Mutating an antibody Fv against TusB

The target was protein TusB from Escherichia coli O157:H7.

Target sequence: MLHTLHRSPWLTDFAALLRLLSEGDELLLLQDGVTAAVDGNRYLESLRNAPIKVYALNEDLIARGLTGQISNDIIPIDYTDFVRLTVKHSGQMAW

Starting Fv: VH: QITLKESGPTLVKPTQTLTLTCTFSGFSLDTDGIEVSWIRQPPGKALEWLASILQNYPDNNNPSLKSRLTVTKDTSKNQVVLTMTNMDPVDTATYYCARTNYGDDEGGYFDVWGQGTLVTVSS VL: DIQMTQSPSSLSTSVGDRVTITCRASQGIYDDLAWYQQKPGKAPKLLIYAASNLQSGVASRFSGSGSGTDFTFTISSLQPEDVATYFCQQGLRSPWTFGQGTKLEIK

Modelled complex:
């Protein structure tokens, strides 16, 4: 399952997102959701304990001036890597 | 048996445009999720991924190469075409096309390669 | 971009010896690493994907291990036909990047 987070984590049911994550799932941070990638935030610590890869769209990081503040645990990707993730997973869930 | 074969000129002058064609056999580009990559290797140096096309979405190595590279496909001919503008002697390399594979929990890798074609850029 | 560094750059050893080549990523790449064999004048051939999965049709003397940043490629007993250059490649995200290669020879 590919999970996508489009909103800042404090504007979404992040606890529900964490409960639904399973091994083999991946999380992609988009739009305002990339704020969850900022090093030192409380949401990032919860993601580090999950058995999944977490990606952030680089275009959205650049647009928000966040590229220098991103945790080393987050994988910045471009649009084509985003397409690859959508092909890789048979199902998607937006948050 | 799946095969890929590169075709195109082997000698190009500086500033000219290179056009290379990758022709598939034993496999259809119409199949969803098929990605084809172009990879080059300067003599005695490391492999460098240049570009790919997945469905109708191209990808390129970095901004400086992006402006010089175009990747297109023709599913009716089972072909992928690389166009590289403004060739320079530093672009002398063997050029490969390869099928990019990946799946759930797996990263990208190149499971089938063409034989390669040496392109020399010289006056 | 993720940089891949191989060690050693070259290696000369005897038939029957165990060969070990290492690959280090500049950042964590999980197990998204592939190993290729390339003989002179030939295209690369995939040996191992996802750090440890042997590609179909590849001899069982080849193996891979590791995760994160540090990876190892092993030939359990070197054969004459294994003379080649070996490359690692990260597959975590584009641009896909390769190690500089390890040239393997028989002395």
């Amino acid at each position: 399952m590919l999970h996508t987070l489009h909103r800042s984590p404090w504007l979404t049911d992040f606890a529900a997102l964490l409960r639904l994550l399973s091994e083999g799932d991946e999380l992609l941070l988009l739009q305002d959701g990339v704020t969850a990638a900022v090093d030192g935030n409380r949401y990032l610590e919860s993601l580090r304990n999950a058995p999944i890869k977490v990606y952030a769209l680089n275009e959205d990081l650049i647009a928000r001036g966040l590229t220098g503040q991103i945790s080393n645990d987050i994988i910045p990707i471009d649009y084509t890597d985003f397409v690859r993730l959508t092909v890789k997973h048979s199902g998607q869930m937006a948050w | 048996q799946i095969t890929l074969k590169e075709s195109g000129p082997t000698l190009v002058k500086p500033t000219q445009t290179l056009t290379l064609t990758c022709t598939f056999s034993g496999f259809s580009l119409d199949t969803d999720g098929i990605e084809v990559s172009w990879i080059r290797q300067p003599p005695g140096k490391a492999l460098e991924w240049l570009a790919s096309i997945l469905q109708n979405y191209p990808d390129n190595n970095n901004p400086s190469l992006k402006s010089r590279l175009t990747v297109t496909k023709d599913t009716s001919k089972n072909q992928v075409v690389l166009t590289m503008t403004n060739m320079d002697p530093v672009d002398t390399a063997t050029y490969y096309c390869a099928r990019t594979n990946y799946g759930d929990d797996e990263g990208g890798y190149f499971d089938v390669w063409g034989q390669g074609t040496l392109v020399t850029v010289s006056s | 971009d993720i940089q891949m560094t191989q060690s050693p750059s070259s290696l000369s050893t005897s038939v029957g010896d165990r060969v070990t080549i290492t690959c280090r990523a500049s950042q964590g790449i999980y197990d998204d690493l592939a190993w290729y064999q390339q003989k002179p004048g030939k295209a690369p051939k995939l040996l191992i994907y996802a750090a440890s999965n042997l590609q179909s049709g590849v001899a069982s003397r080849f193996s891979g291990s590791g995760s994160g940043t540090d990876f190892t490629f092993t030939i359990s007993s070197l054969q004459p036909e294994d003379v080649a250059t070996y490359f690692c490649q990260q597959g975590l995200r584009s641009p896909w990047t390769f190690g500089q290669g390890t040239k393997l020879e028989i002395k």

Nothing was measured in a lab: all structures and outcomes were computed predictions.

Round 1 changed heavy-chain Glu35 to Gln, Leu54 to Tyr and Asp59 to Tyr (numbering is sequential along each chain). Both acids had formed salt bridges with target Arg84, and the leucine had rested on target Val83, Arg84 and Val87. The variant was predicted to bind far worse, and the starting design remained the current lead. No reliable pose emerged. Removing both acids probably left the arginine's charge poorly compensated, though the bulky tyrosines may also have interfered.

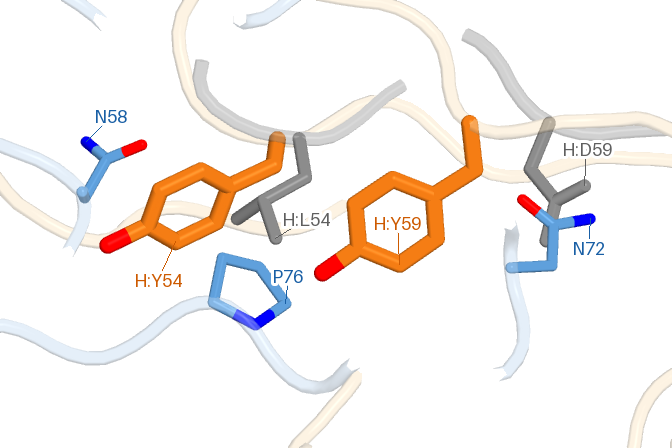
Heavy-chain Asp59 to Tyr and Leu54 to Tyr, old side chains gray and new orange, with target Asn58, Asn72 and Pro76 in blue. These views use one predicted model apiece and draw its polar contacts as dashes; the text follows the consensus of the predictions, so the two can differ.

Round 2 changed heavy-chain Pro58 to Val and Glu106 to Lys, whose backbones had hydrogen-bonded to target Thr80 and Lys88 respectively, and light-chain Leu92 to Ile, which had lain against target Lys53 and Ile75. Together these were predicted to strengthen binding greatly, and the variant became the current lead. Light-chain Ile92 met target Tyr55 and Ile75, light-chain Tyr30 bonded to the target Val54 backbone, and light-chain Asp31 paired with target Lys53. Heavy-chain Lys106 kept its backbone bond, while Val58 only grazed the target. The branched isoleucine may have fitted the target's strands better, but no mutation was tested alone.

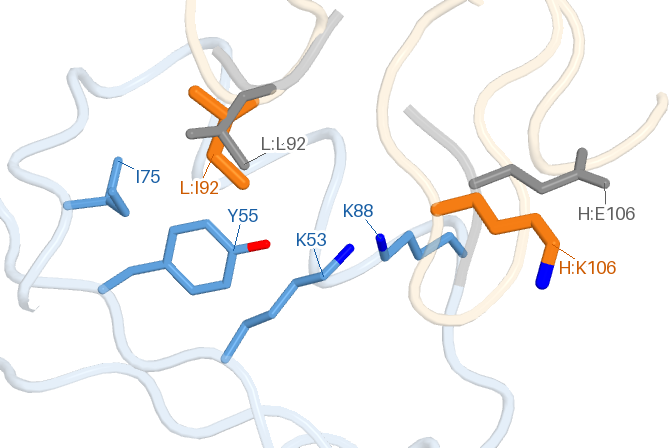
Light-chain Leu92 to Ile and heavy-chain Glu106 to Lys, with target Lys53, Tyr55, Ile75 and Lys88.

Round 3 tried heavy-chain Gln55 to Asn, Asn60 to Thr and Gly103 to Arg. The glutamine had brushed target Val87 and the glycine target Lys88, while Asn60 had no lasting contact. Predicted binding was about unchanged, and the mutations were set aside. Of the new residues only the arginine reached the target, skimming its Val87 and Lys88, probably too lightly to matter.

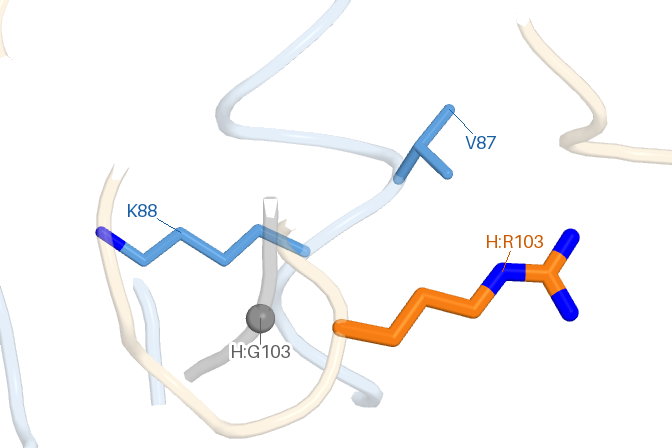
Heavy-chain Gly103 to Arg, with target Val87 and Lys88.

Round 4 repeated heavy-chain Asn60 to Thr, at a position off the target, and Gly103 to Arg, at the edge of target Lys88. By the model, the variant was about as likely to bind as the current lead, which stayed. The threonine made no lasting contact and the arginine very little. The match with round 3 suggested that shortening heavy-chain Gln55 had also mattered little.

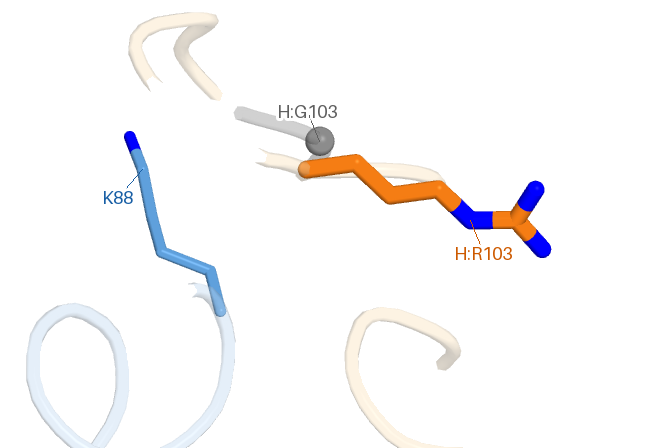
Heavy-chain Gly103 to Arg, with target Lys88.

Round 5 combined heavy-chain Asp30 to Ser, Asp32 to Ile and Gly103 to Arg. The first had had no steady partner, and the others had only grazed target Val87 and Lys88 respectively. Predicted binding hardly moved, and nothing was kept. The isoleucine settled against target Lys88, while the serine and arginine stayed free. A backbone bond to that lysine passed from heavy-chain Lys106 to Asp104, perhaps an even exchange.

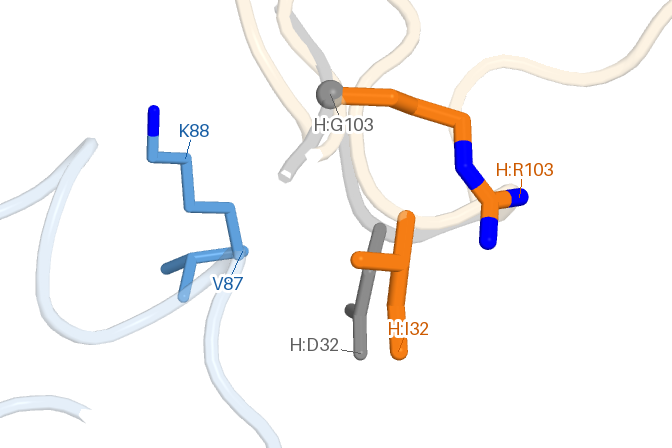
Heavy-chain Asp32 to Ile and Gly103 to Arg, with target Val87 and Lys88.

Round 6 changed heavy-chain Asn56 to Asp and Lys106 to Met, and returned light-chain Ile92 to Leu. The asparagine had been free of the target, the lysine's backbone had bonded to target Lys88, and the isoleucine had touched target Tyr55 and Ile75. The set was predicted to destabilize the complex severely and was dropped. The pose shifted: the methionine lay along target Arg84, Leu85 and Lys88, the leucine met only target Lys53, and light-chain Tyr30 lost its bond to target Val54. Read with round 2, this suggested that light-chain Ile92, heavy-chain Lys106 or both helped position the Fv.

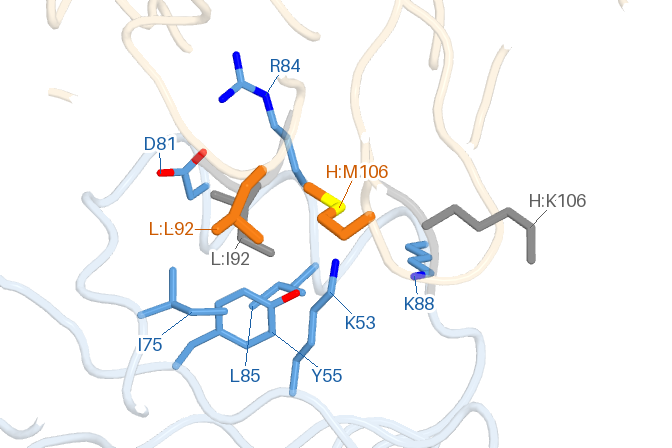
Heavy-chain Lys106 to Met and light-chain Ile92 to Leu, with target Lys53, Tyr55, Ile75, Arg84, Leu85 and Lys88.

Round 7 tried heavy-chain Asp32 to Gly, Val58 to Pro and Asp59 to Leu. The first two had scarcely touched the target, whereas Asp59 had contacted target Thr80 and formed a salt bridge with target Arg84, close to the acidic target Asp81. The variant was predicted to bind worse and was discarded. The leucine covered target Thr80, Val83 and Arg84, while the glycine and proline made no steady contact. Hydrophobic packing apparently could not replace the charge pair.

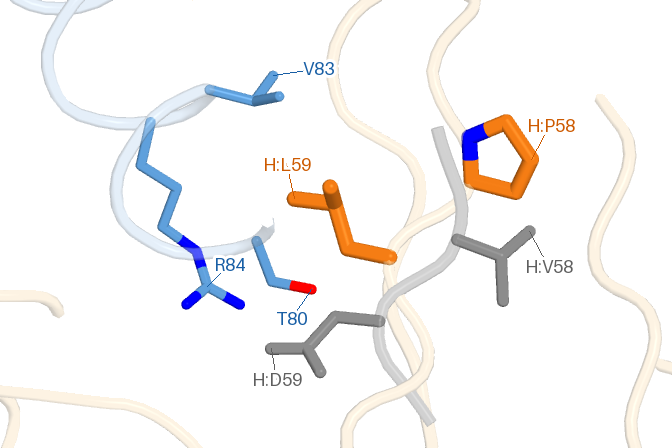
Heavy-chain Asp59 to Leu and Val58 to Pro, with target Thr80, Val83 and Arg84.

Round 8 changed heavy-chain Val58 to Ser and Gly103 to Glu, positions in faint contact with target Thr80 and Lys88 respectively. By the model, the variant was slightly more likely to bind, and it became the current lead. The serine had no lasting contact and the glutamate formed no salt bridge. The gain may have been indirect, as heavy-chain Ser52 regained a hydrogen bond to target Arg84 and heavy-chain Leu54 met target Val83, but both had also appeared in round 3 without benefit.

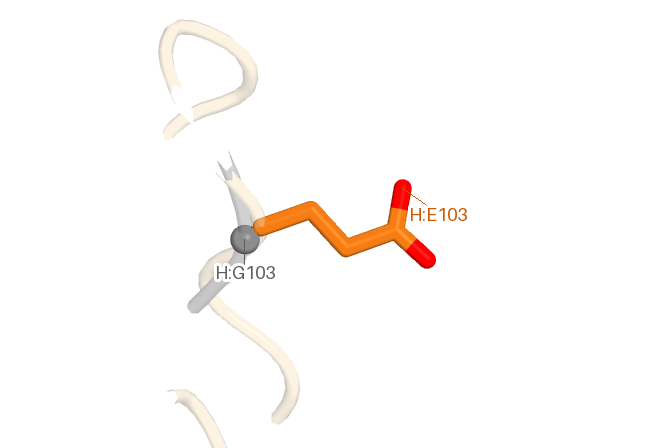
Heavy-chain Gly103 to Glu, with no target residue near enough to draw.

Round 9 changed heavy-chain Gln55 to Phe and Tyr102 to Arg, and light-chain Tyr30 to Ile. The glutamine had grazed target Val87, and the heavy-chain tyrosine had lain on target Arg84 and Lys88. The light-chain tyrosine had covered target Lys53 and Ile75 and hydrogen-bonded to the backbone of target Val54 and Asp73. The mutations were predicted to weaken binding sharply and were dropped. The model found no dependable pose. Plausibly the new arginine was repelled by the basic helix face, and isoleucine could not supply tyrosine's hydrogen bonds.

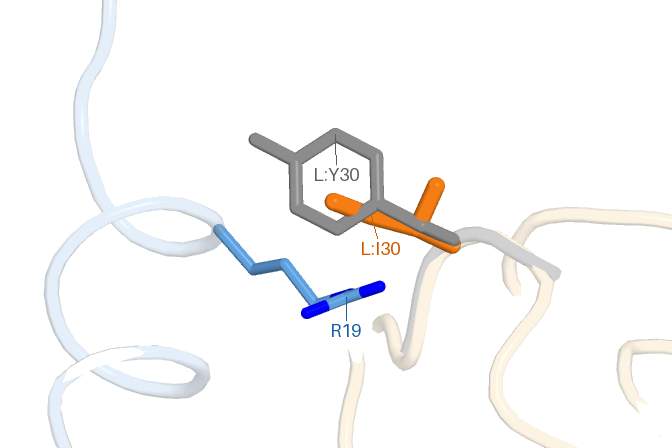
Light-chain Tyr30 to Ile, with target Arg19.

Round 10 tried heavy-chain Asp32 to Val and Glu35 to Trp, with light-chain Ser94 to Arg. In that order, the old residues had touched target Val87, paired with target Arg84 and hydrogen-bonded to target Asp81. The variant was far less likely to bind, by the model, and was discarded. Its placement was too uncertain to read contacts from. Two large side chains may have crowded the polar network around target Arg84, which had also lost an acidic partner.

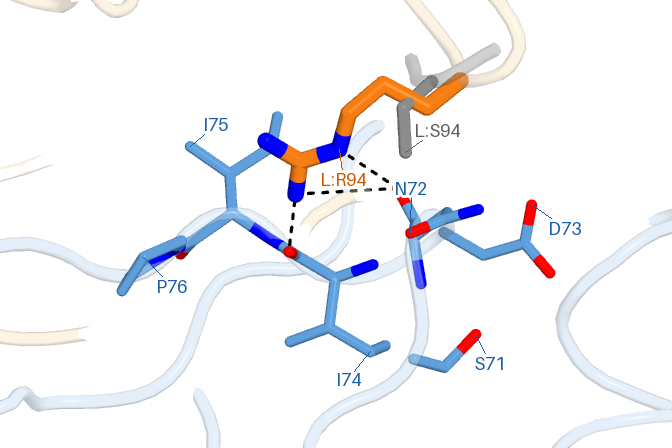
Light-chain Ser94 to Arg, with target Ser71 through Pro76.

Round 11 changed heavy-chain Asp32 to Ile, Asn60 to Thr and Glu103 to Arg. The aspartate had rested on target Val87, the asparagine had been free, and the glutamate had brushed target Lys88. The set was predicted to stabilize the complex slightly and entered the current lead. The isoleucine lay on target Val87, a hydrophobic match, and the arginine bonded to that valine's backbone; the threonine stayed free. Heavy-chain Tyr102 and light-chain Ser94 gained hydrogen bonds to target Arg84. All three new residues had appeared in neutral rounds, so the small benefit probably depended on context.

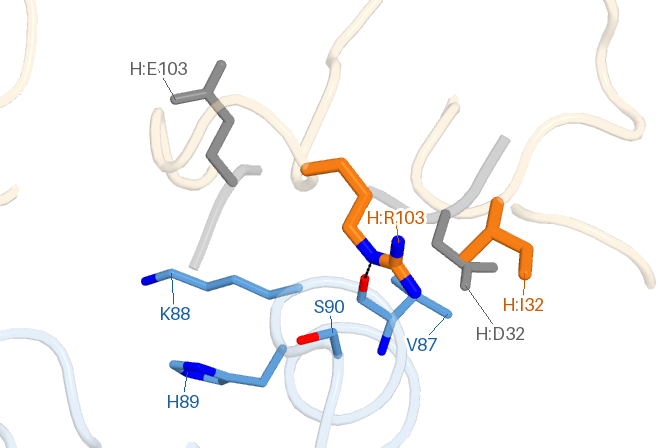
Heavy-chain Glu103 to Arg and Asp32 to Ile, with target Val87, Lys88, His89 and Ser90.

Round 12 tried heavy-chain Asp59 to Lys and Arg103 to Thr, with light-chain Trp96 to Phe. The aspartate and tryptophan had both engaged target Arg84, and the arginine had held the target Val87 backbone. The variant was predicted to bind worse and was not kept. The phenylalanine still met target Arg84, but the lysine only skimmed target Thr80 and the threonine lost contact. Reversing the charge beside the target arginine was a likely cause.

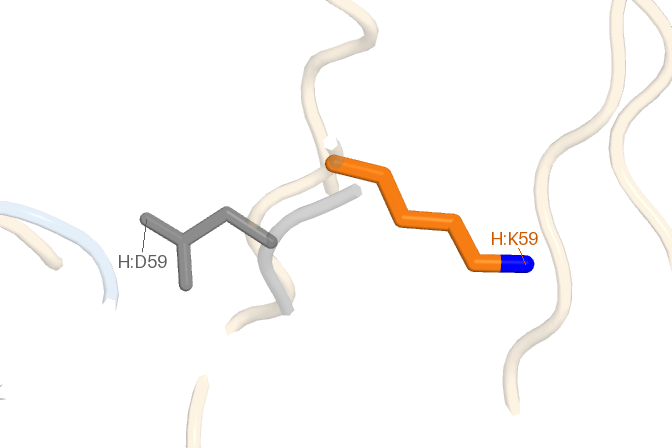
Heavy-chain Asp59 to Lys, with no target residue near enough to draw.

Round 13 changed heavy-chain Gly33 to Ile and Tyr57 to Ile, which had respectively grazed target Val87 and rested on target Val83, and light-chain Tyr30 to Thr, which had spanned target Lys53, Val54, Asp73 and Ile75. These were predicted to weaken binding greatly and were dropped. The isoleucines each met their valine, but the threonine touched only target Lys53. It was probably too short to reach the target backbone, echoing the loss of this tyrosine in round 9.

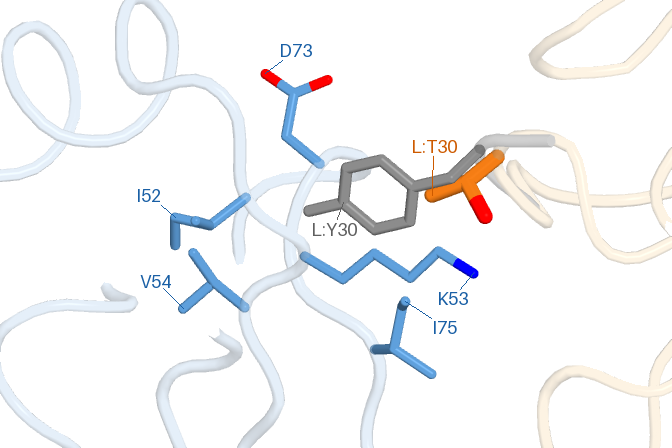
Light-chain Tyr30 to Thr, with target Ile52, Lys53, Val54, Asp73 and Ile75.

Round 14 changed two partners of target Arg84, heavy-chain Asp59 to Lys and light-chain Trp96 to Phe. The pair was predicted to destabilize the complex, and the current lead stood. The lysine hydrogen-bonded to target Thr80 and the phenylalanine stayed on target Arg84, but the salt bridge was gone. The decline in round 12 therefore did not seem to require mutating heavy-chain Arg103.

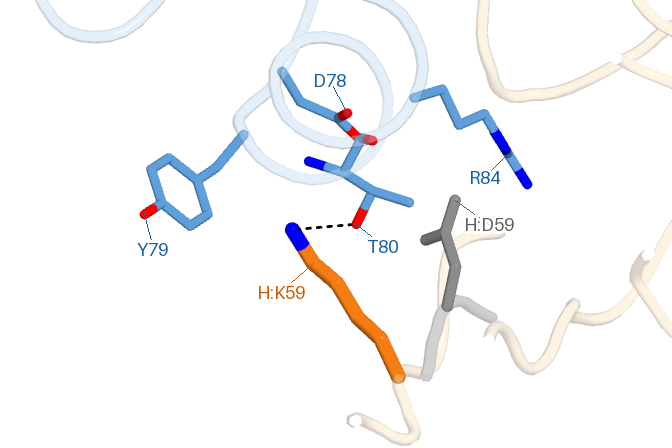
Heavy-chain Asp59 to Lys, with target Asp78, Tyr79, Thr80 and Arg84.

Round 15 tried heavy-chain Leu54 to Gln and Arg103 to Thr. The leucine had covered target Arg84 and Val87, and the arginine had bonded to that valine's backbone. By the model, the variant was less likely to bind, and it was set aside. The glutamine hardly reached target Val87, the threonine was free, and heavy-chain Asp59 lost its packing on the helix. A polar amide probably suited this nonpolar patch poorly, though the lost hydrogen bond may have contributed.

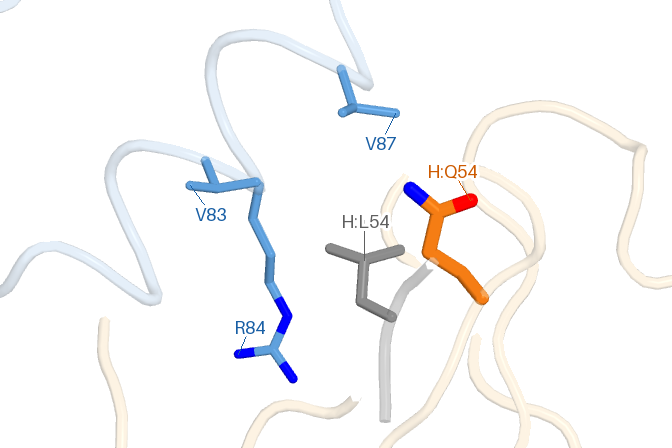
Heavy-chain Leu54 to Gln, with target Val83, Arg84 and Val87.

Round 16 changed heavy-chain Ile34 to Met and Arg103 to Ile, and light-chain Trp96 to Phe. The first had had no steady contact, while the others had engaged target Val87 and Arg84 respectively. The mutations were predicted to weaken binding and were discarded. Neither new heavy-chain residue held the target. The phenylalanine remained on target Arg84, but heavy-chain Ser52 and Tyr102 lost their hydrogen bonds to it. The smaller ring or the missing backbone bond may have loosened this cluster.

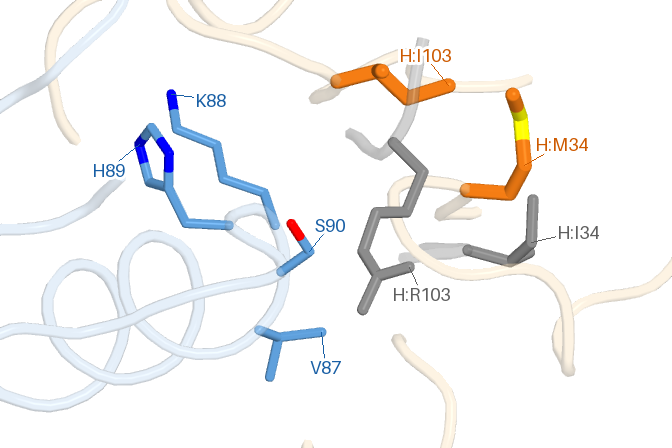
Heavy-chain Arg103 to Ile and Ile34 to Met, with target Val87, Lys88, His89 and Ser90.

Round 17 tried heavy-chain Glu35 to Asp, Tyr57 to His and Tyr102 to Trp. These had, in order, paired with target Arg84, lain on target Val83 and hydrogen-bonded to target Arg84. The variant was predicted to bind worse, leaving the current lead in place. The aspartate and histidine lost contact, while the tryptophan covered target Arg84, Val87 and Lys88 without the hydrogen bond. Keeping charge or aromatic character was apparently insufficient without the reach and the hydroxyl.

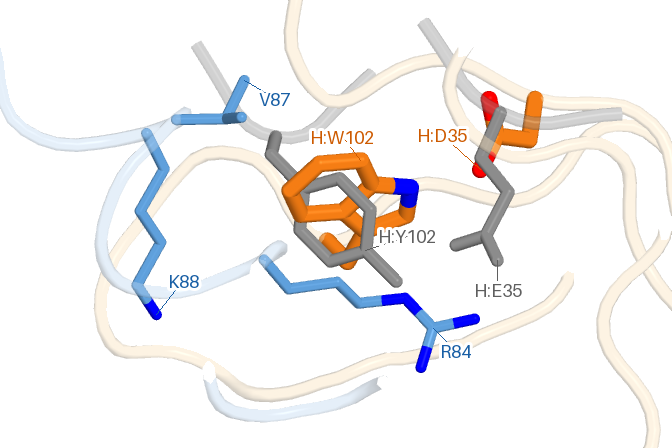
Heavy-chain Tyr102 to Trp and Glu35 to Asp, with target Arg84, Val87 and Lys88.

Round 18 combined heavy-chain Tyr57 to Asp, at the contact with target Val83, with heavy-chain Asp59 to Lys and light-chain Trp96 to Phe, both at target Arg84. The set was predicted to destabilize the complex and was dropped. The new aspartate was free, the lysine grazed target Thr80, and the phenylalanine kept its contact. The outcome resembled round 14, so no separate cost could be assigned to losing the tyrosine.

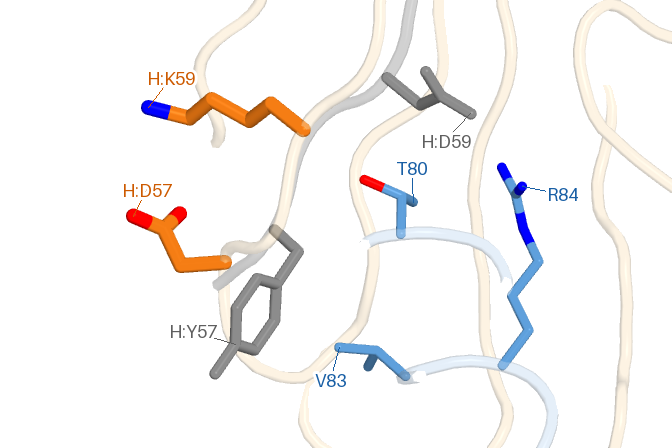
Heavy-chain Asp59 to Lys and Tyr57 to Asp, with target Thr80, Val83 and Arg84.

Round 19 changed heavy-chain Asp59 to His and light-chain Asp32 to Tyr, which had formed salt bridges with target Arg84 and Lys53 respectively. By the model, the variant was far less likely to bind, and it was not kept. The histidine only brushed target Thr80, and the tyrosine lay against target Lys53 without balancing its charge. Losing a charge pair on both chains at once probably accounted for the large decline.

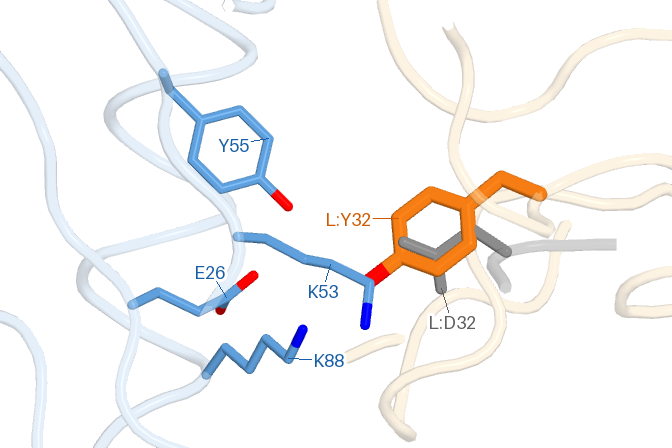
Light-chain Asp32 to Tyr, with target Glu26, Lys53, Tyr55 and Lys88.

The best design came from round 11 and was predicted to bind far better than the start, with a confidently modelled interface. It carried heavy-chain Asp32 to Ile, Pro58 to Ser, Asn60 to Thr, Gly103 to Arg and Glu106 to Lys, plus light-chain Leu92 to Ile.

Final Fv: VH: QITLKESGPTLVKPTQTLTLTCTFSGFSLDTIGIEVSWIRQPPGKALEWLASILQNYSDTNNPSLKSRLTVTKDTSKNQVVLTMTNMDPVDTATYYCARTNYRDDKGGYFDVWGQGTLVTVSS VL: DIQMTQSPSSLSTSVGDRVTITCRASQGIYDDLAWYQQKPGKAPKLLIYAASNLQSGVASRFSGSGSGTDFTFTISSLQPEDVATYFCQQGIRSPWTFGQGTKLEIK

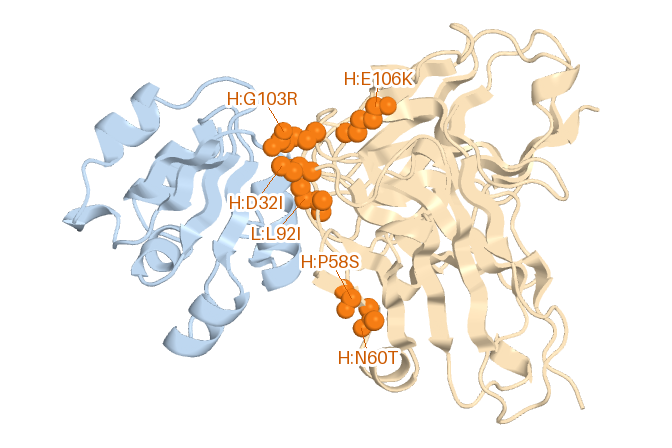
The final complex, target pale blue and binder pale orange, with side chains that differ from the start as orange spheres.

The predictions favored a binder that held two patches of TusB, although mutations always came in groups and individual roles remained inferences. On the helix, target Arg84 was best served by acids at heavy-chain Glu35 and Asp59, hydroxyls at heavy-chain Ser52 and Tyr102 and light-chain Ser94, and the large ring of light-chain Trp96. Target Val83 and Val87 suited nonpolar cover from heavy-chain Ile32, Leu54 and Tyr57, with heavy-chain Arg103 offering a hydrogen bond at the rim.

On the strands, the predictions favored light-chain Tyr30 reaching the target backbone, light-chain Asp31 and Asp32 pairing with target Lys53, and light-chain Ile92 against target Tyr55 and Ile75. That isoleucine and heavy-chain Lys106 arrived with the largest predicted gain and were best kept together. The model disfavored designs that replaced the salt-bridging acids with neutral or basic residues, shortened or enlarged heavy-chain Glu35, made heavy-chain Leu54 polar, or gave up either hydrogen-bonding tyrosine.